# An antibody Fv against NrdH-redoxin

The surface of NrdH-redoxin covered by this antibody Fv comprises a proline-rich N-terminal stretch, the Cys-Pro-Phe-Cys motif with its preceding loop, and a helical patch bearing tryptophan and glutamate. All structures and binding outcomes here are computed predictions, and none comes from an assay.

Target, from Actinomycetota: MRPWLCPAVTAHEPSSPGSPGSPAPAAPVPTPDVTVYWRPGCPFCTSLFRQLERAEVEHTRVNIWEDPEAAAVVRSIARGNETVPTVVVGGPGGVGLVNPNVAEILAAAGHR

Starting Fv: VH: QVQLQESGPGLVKPSQTLSLTCSFSGFLFNDLDMLLGWIRQPSGKGLEWLAYISHQGFTSYNPSLKSRLTISKDTSKNQVSLKITSVTAADTAVYFCARSYGMAIDYWGQGTLVTVSS VL: DIQMTQSTSSLSASVGDRVTITCRASQRINNFLAWYQQKPGKAVKLLIYYASNLQSGVPSRFSGSGSGTDYTLTISSLQQEDFATYFCQQHYMFPYTFGQGTKLEIK

Predicted starting complex, target first:
């Protein structure tokens, strides 16, 4: 249930030791790439950014106004629309999610 | 008190370039959720969105006019400008400066009439 | 482009009436719709955003509803200052487009 989506605007004309000492993890778990497609003027995009930051989820932000190929990626996920925020987990060809919450992103990344 | 004030030439001859300036005050243009831009209303007709610009300088244009439009900003002067090239009588309209914040145009200027006439 | 249609260009009503103004989108716009009030000589005023959210400072007699392609603005008890032209606008898909407007006149 996602009643708040930002429609895309296609831009074609550019102008770190105090606190607890925990042992290091025994082996790193591969961190999947999280890419967030966004546009200026989208409060759902900025809300998702804040949620990801609070949950300490690393992500790359791609502004579709300045990147026609990124806008095409969004259209391939959002049934031909440039709806943002749209998230891809796991790099090119990964799991595409339209306006997900952090729990959905983590589930796609294999976190439970 | 958010204010948007349009300034324009009043009268422009066909084939010339129309230039508009919006001076804004009462807010900082520094928020990812905020856009400044232009809407026009030809006499007896509906409103038409023309362009937006973000505080970082990213732009979006109405595709029906995009080859003729240029939006720009001057952050030091709190101004946003629009140029429309090769004007015709169809460009006669009231031009509004607009602020989009939170997915709607929450502030509009009073509008400035531009007449294209030979 | 998404076309916004306000099928009524003018509407006559009396003070105290309940008034409904309609707006139809040519495709689904997922509640990305705003309503504006335009009076001669005054800046255009935002009334409703996101189909149903009342903008700060707007009287509670104004309300918005609808979903999908069909949206309405309702004025529950019309006041003298409400005689104006009302526009809907979609901000779902580029380019952003407006309805043609509905002029609300004194009966």

Binder residues are marked HC (heavy chain) or LC (light chain), and numbering is sequential along each chain. Initially, HC Leu32 and HC Asp33 meet target Thr46, while HC Leu35, HC Ser54 and HC Phe58 gather around target Pro40. HC Met103, LC Phe32 and LC Tyr92 cover target Pro7. Each trial is compared with the parent sequence, the best design so far.

## The motif and its flanks

In trial 1, the predicted effect of HC L32Y with HC F58N is weaker binding. In the parent, the leucine rests against target Trp38 and Thr46, and the phenylalanine against target Pro40, Asn63 and Glu66. Tyrosine may crowd the first site, or asparagine may suit the second poorly, but the variant cannot be placed reliably.

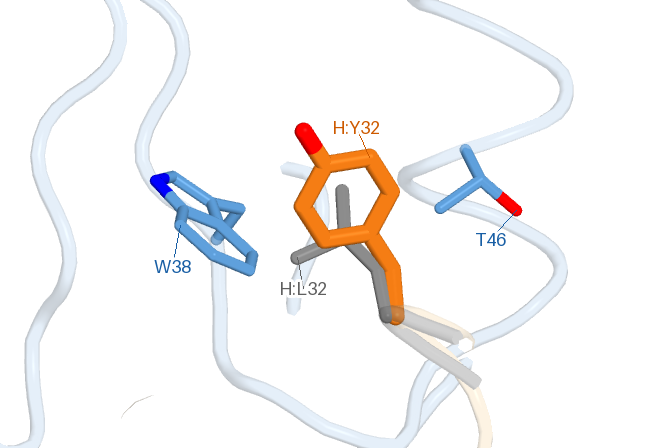
HC L32Y is laid onto the parent's pose near target Trp38 and Thr46, with the old side chain gray, the new one orange and target residues blue. Dashes in these pictures mark polar contacts in a single prediction; the text counts only contacts that most of the models share.

In trial 2, HC D33Q with HC G102L yields a binder predicted to grip far less firmly. The original aspartate hydrogen-bonds to target Thr46, and the glycine grazes target Pro43. Leucine may need more room than is available, although the model settles on no dependable arrangement.

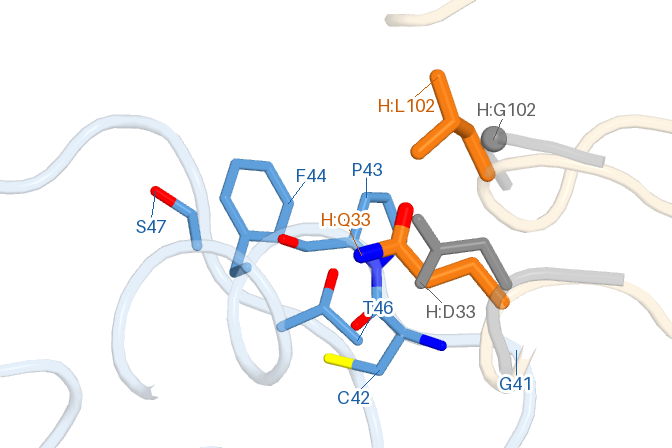
HC D33Q and HC G102L are overlaid on the parent's pose beside target Gly41, Pro43 and Thr46.

In trial 3, HC D33G and LC Y92N leave predicted binding about the same, and the parent stays. Glycine gives up the hydrogen bond to target Thr46, while asparagine leaves target Pro7, keeps a bond to target Asn81 and adds one to target Thr83. The shifted pose brings other light-chain hydrogen bonds, which may offset the losses.

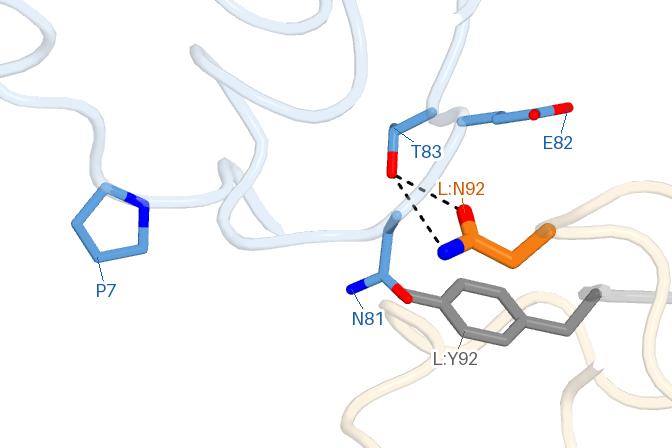
LC Y92N is shown with target Pro7, Asn81 and Thr83.

## The Arg39 loop and Trp65 patch of the target

Trial 4 builds HC F58H and HC S60D into the parent sequence, giving a much weaker predicted binder. The parent's serine lies against target Trp65, so an aspartate there might be repelled by neighbouring target Glu66. Without a trustworthy pose, that effect cannot be separated from the histidine's.

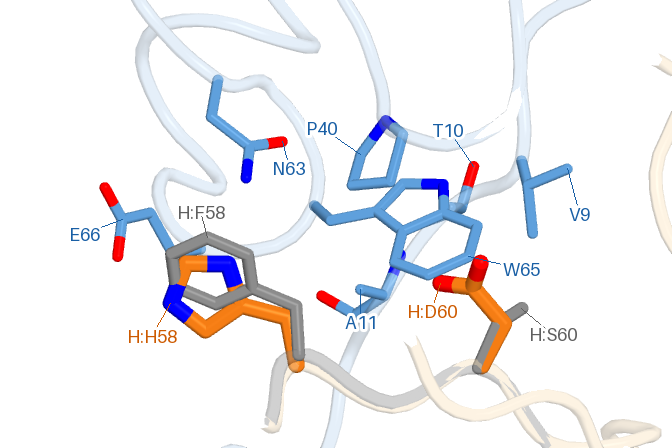
HC F58H and HC S60D are laid onto the parent's pose near target Pro40, Trp65 and Glu66.

Trial 5 introduces HC A104V and LC Y96R, and computed affinity improves. Neither alanine nor valine touches the target steadily, and the arginine brings a like charge close to target Arg39. The pose shifts and LC Phe94 gains contact with that same residue, but the contacts do not clearly explain the improvement. Both substitutions are carried forward.

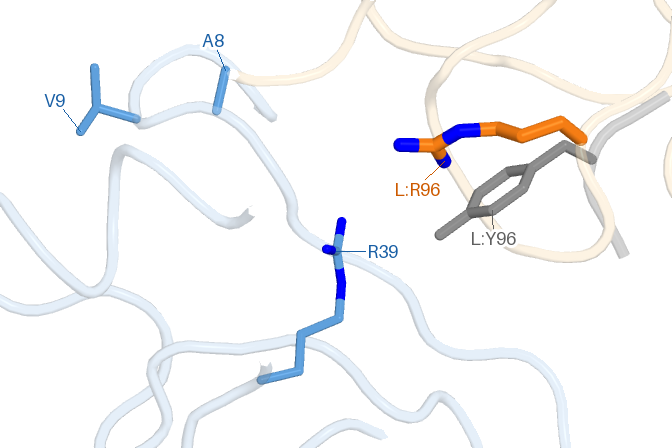
LC Y96R is shown with target Ala8, Val9 and Arg39.

Set against this new parent, the HC S60L and LC F32Y variant of trial 6 is predicted to bind far more weakly. Leucine adds bulk beside target Trp65, and tyrosine adds a hydroxyl to a ring lying on target Pro7 and Phe44. Either could disturb the fit, but the new geometry is uncertain.

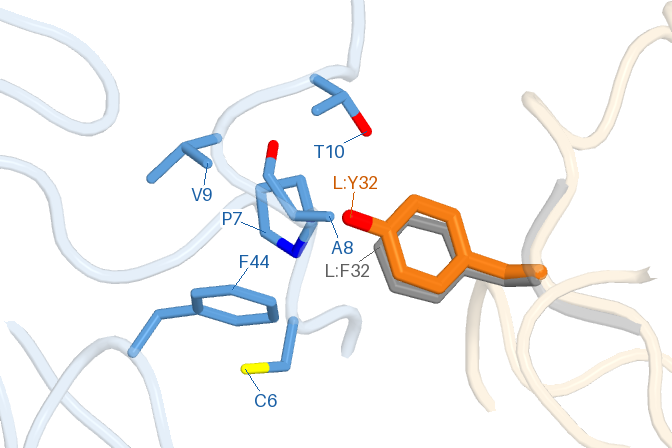
LC F32Y is overlaid on the parent's pose near target Cys6, Pro7 and Phe44.

In trial 7, the expected effect of HC F58S with LC R96E is much stronger binding. In a shifted pose, serine hydrogen-bonds to target Asn63 and Glu66, polar residues that phenylalanine only leaned against. Glutamate makes no steady contact, but removes the positive charge beside target Arg39. Better polar pairing and relief of repulsion may both contribute, and both substitutions enter the parent sequence.

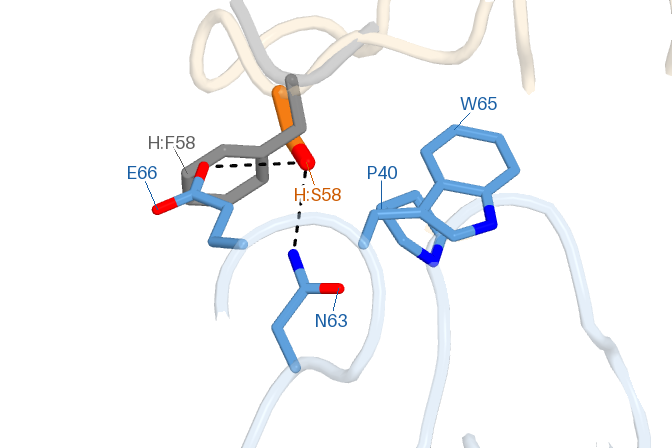
HC F58S is shown with target Pro40, Asn63, Trp65 and Glu66.

## The heavy-chain loops

In trial 8, HC Y101W with HC D106E yields a binder modelled to hold less firmly. Tyrosine only brushes target Arg2, whereas tryptophan presses on target Arg2, Trp4 and Pro43; the glutamate has no steady partner. HC Met103 gains target Arg39 but loses target Leu5 and Cys6, so the larger ring may win its contacts at a neighbour's expense.

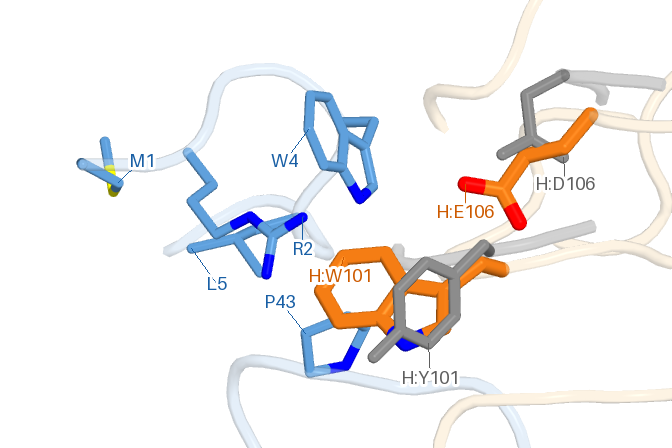
HC Y101W and HC D106E are shown with target Arg2, Trp4 and Pro43.

In trial 9, HC S58R and HC G102R make predicted binding far weaker. Long cationic side chains replace a serine bonded to target Asn63 and Glu66 and a glycine close to target Trp4, Gly41 and Pro43. Crowding is plausible at either site, though no reliable pose emerges.

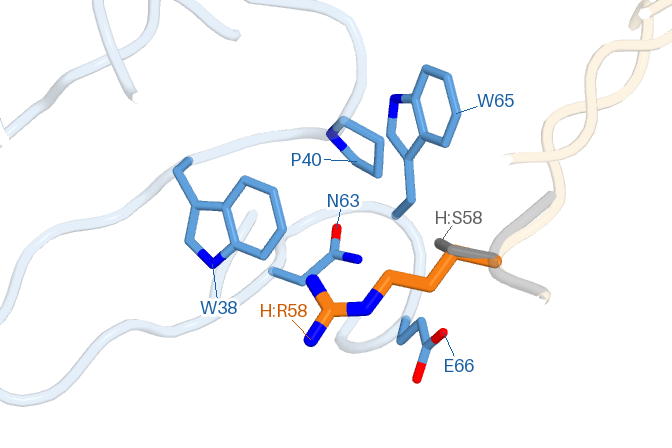
HC S58R is laid onto the parent's pose near target Asn63, Trp65 and Glu66.

Trial 10 builds in HC V104I and LC N30D, giving a binder predicted to be neither stronger nor weaker. Isoleucine meets target Trp4, as valine now does in the parent, and aspartate loses only a glancing contact with target Val9. The parent sequence is retained.

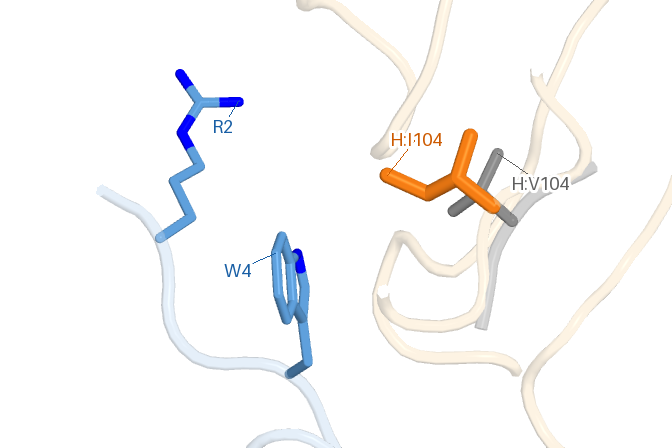
HC V104I is shown with target Arg2 and Trp4.

Trial 11 introduces HC S54M and HC Y101D, and computed affinity falls sharply. Methionine may be too long for the serine's place against target Pro40, while aspartate removes an aromatic ring near target Arg2. The modelled complex is too uncertain to say which matters.

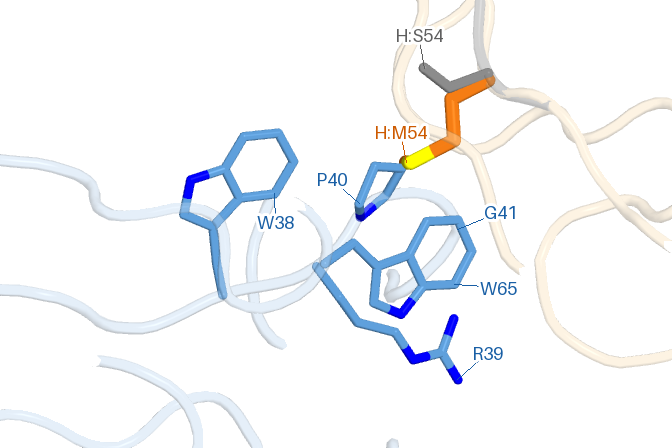
HC S54M is overlaid on the parent's pose near target Trp38, Pro40 and Trp65.

Compared with the parent, the HC D33L and LC N30H variant of trial 12 is a weaker predicted binder. Leucine still touches target Pro43 and Thr46, but its side chain cannot hydrogen-bond, and histidine finds no lasting contact. The lost bond may contribute, as may the withdrawal of HC Met103 from target Leu5 and Cys6.

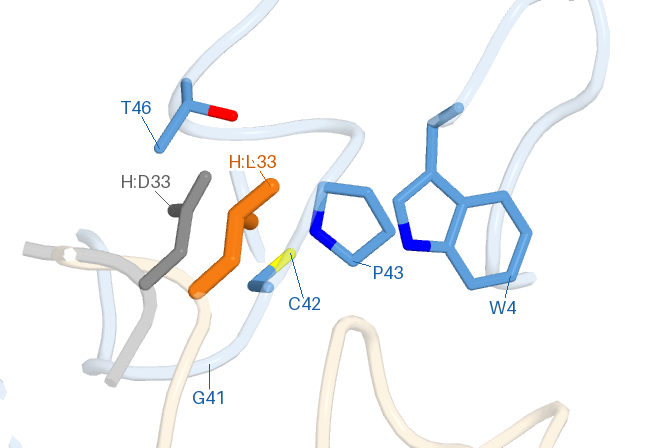
HC D33L is shown with target Gly41, Pro43 and Thr46.

## The N-terminal edge of the target

In trial 13, the computed effect of HC Y101K with LC Y50I is weaker binding. LC Tyr50 lies against target Trp4, whereas neither new residue engages the target steadily. The pose shifts, and HC Asp33 loses its hydrogen bond to target Thr46. Lost aromatic packing is one plausible cause.

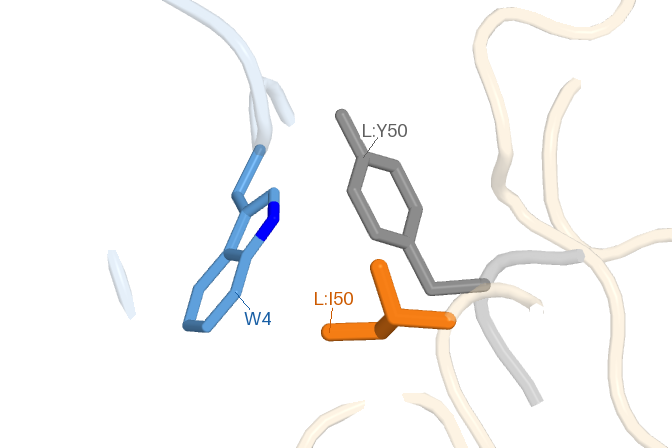
LC Y50I is shown with target Trp4.

In trial 14, HC V104W with LC Y49V yields a binder expected to grip about as firmly, so the parent stays. The pose shifts, and the two positions lose their contacts with target Trp4 and Arg2, respectively, suggesting that neither contact is essential.

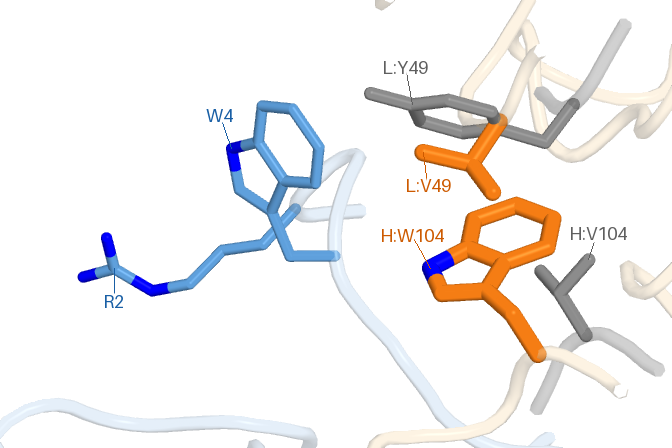
LC Y49V and HC V104W are shown with target Arg2 and Trp4.

In trial 15, HC S58H and LC Y49S greatly weaken predicted binding. In a shifted pose, histidine touches target Trp38, Pro40 and Glu66 without the former hydrogen bonds, and the LC serine does not hold target Arg2. Because losing that light-chain contact is tolerated in trial 14, histidine is the likelier cause.

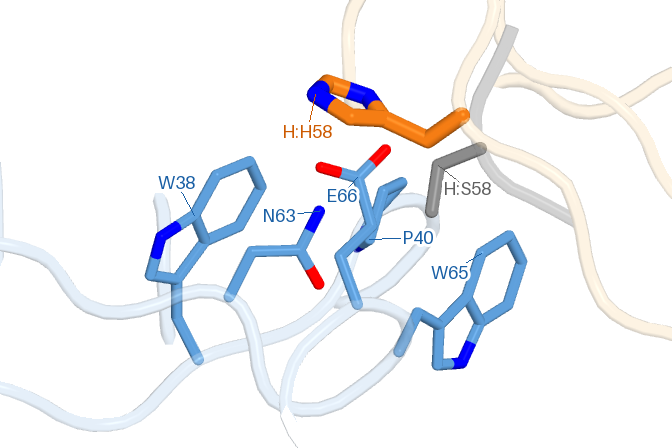
HC S58H is shown with target Trp38, Pro40, Asn63 and Glu66.

## The whole interface

The best design is the trial 7 variant, predicted to bind far more strongly than the start, with a confidently modelled interface. Its net substitutions are HC F58S, HC A104V and LC Y96E.

Final Fv: VH: QVQLQESGPGLVKPSQTLSLTCSFSGFLFNDLDMLLGWIRQPSGKGLEWLAYISHQGSTSYNPSLKSRLTISKDTSKNQVSLKITSVTAADTAVYFCARSYGMVIDYWGQGTLVTVSS VL: DIQMTQSTSSLSASVGDRVTITCRASQRINNFLAWYQQKPGKAVKLLIYYASNLQSGVPSRFSGSGSGTDYTLTISSLQQEDFATYFCQQHYMFPETFGQGTKLEIK

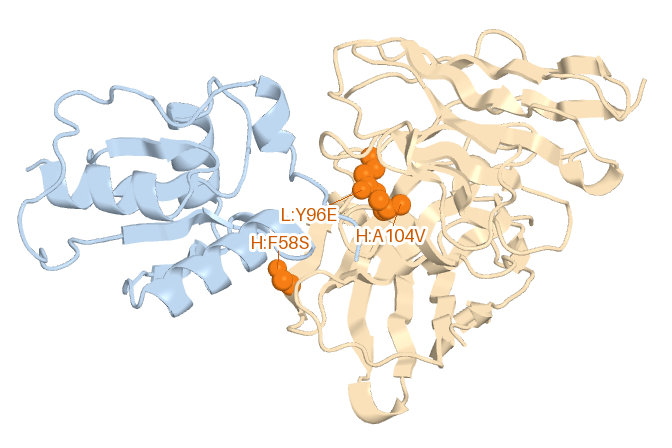
The final complex shows the target in pale blue, the binder in pale orange and side chains differing from the start as orange spheres.

The predictions favor nonpolar and aromatic cover for the target's N-terminal stretch, supplied by HC Met103, LC Phe32 and LC Tyr50, with HC Leu32 and HC Leu35 against target Trp38, Pro40 and Trp65. HC Asp33 suits target Thr46, although its hydrogen bond appears dispensable when others form. HC 104 and LC 49 tolerate some variety.

Because every trial pairs two substitutions, preferences at single positions remain inferences. The models favor a small hydrogen-bonding side chain at HC 58, facing target Asn63 and Glu66, and glutamate over arginine at LC 96, near target Arg39. They also favor keeping serine at HC 54 and HC 60 and glycine at HC 102. They disfavor bulk or charge at those small residues, histidine or arginine at HC 58, and new contacts gained by displacing HC Met103.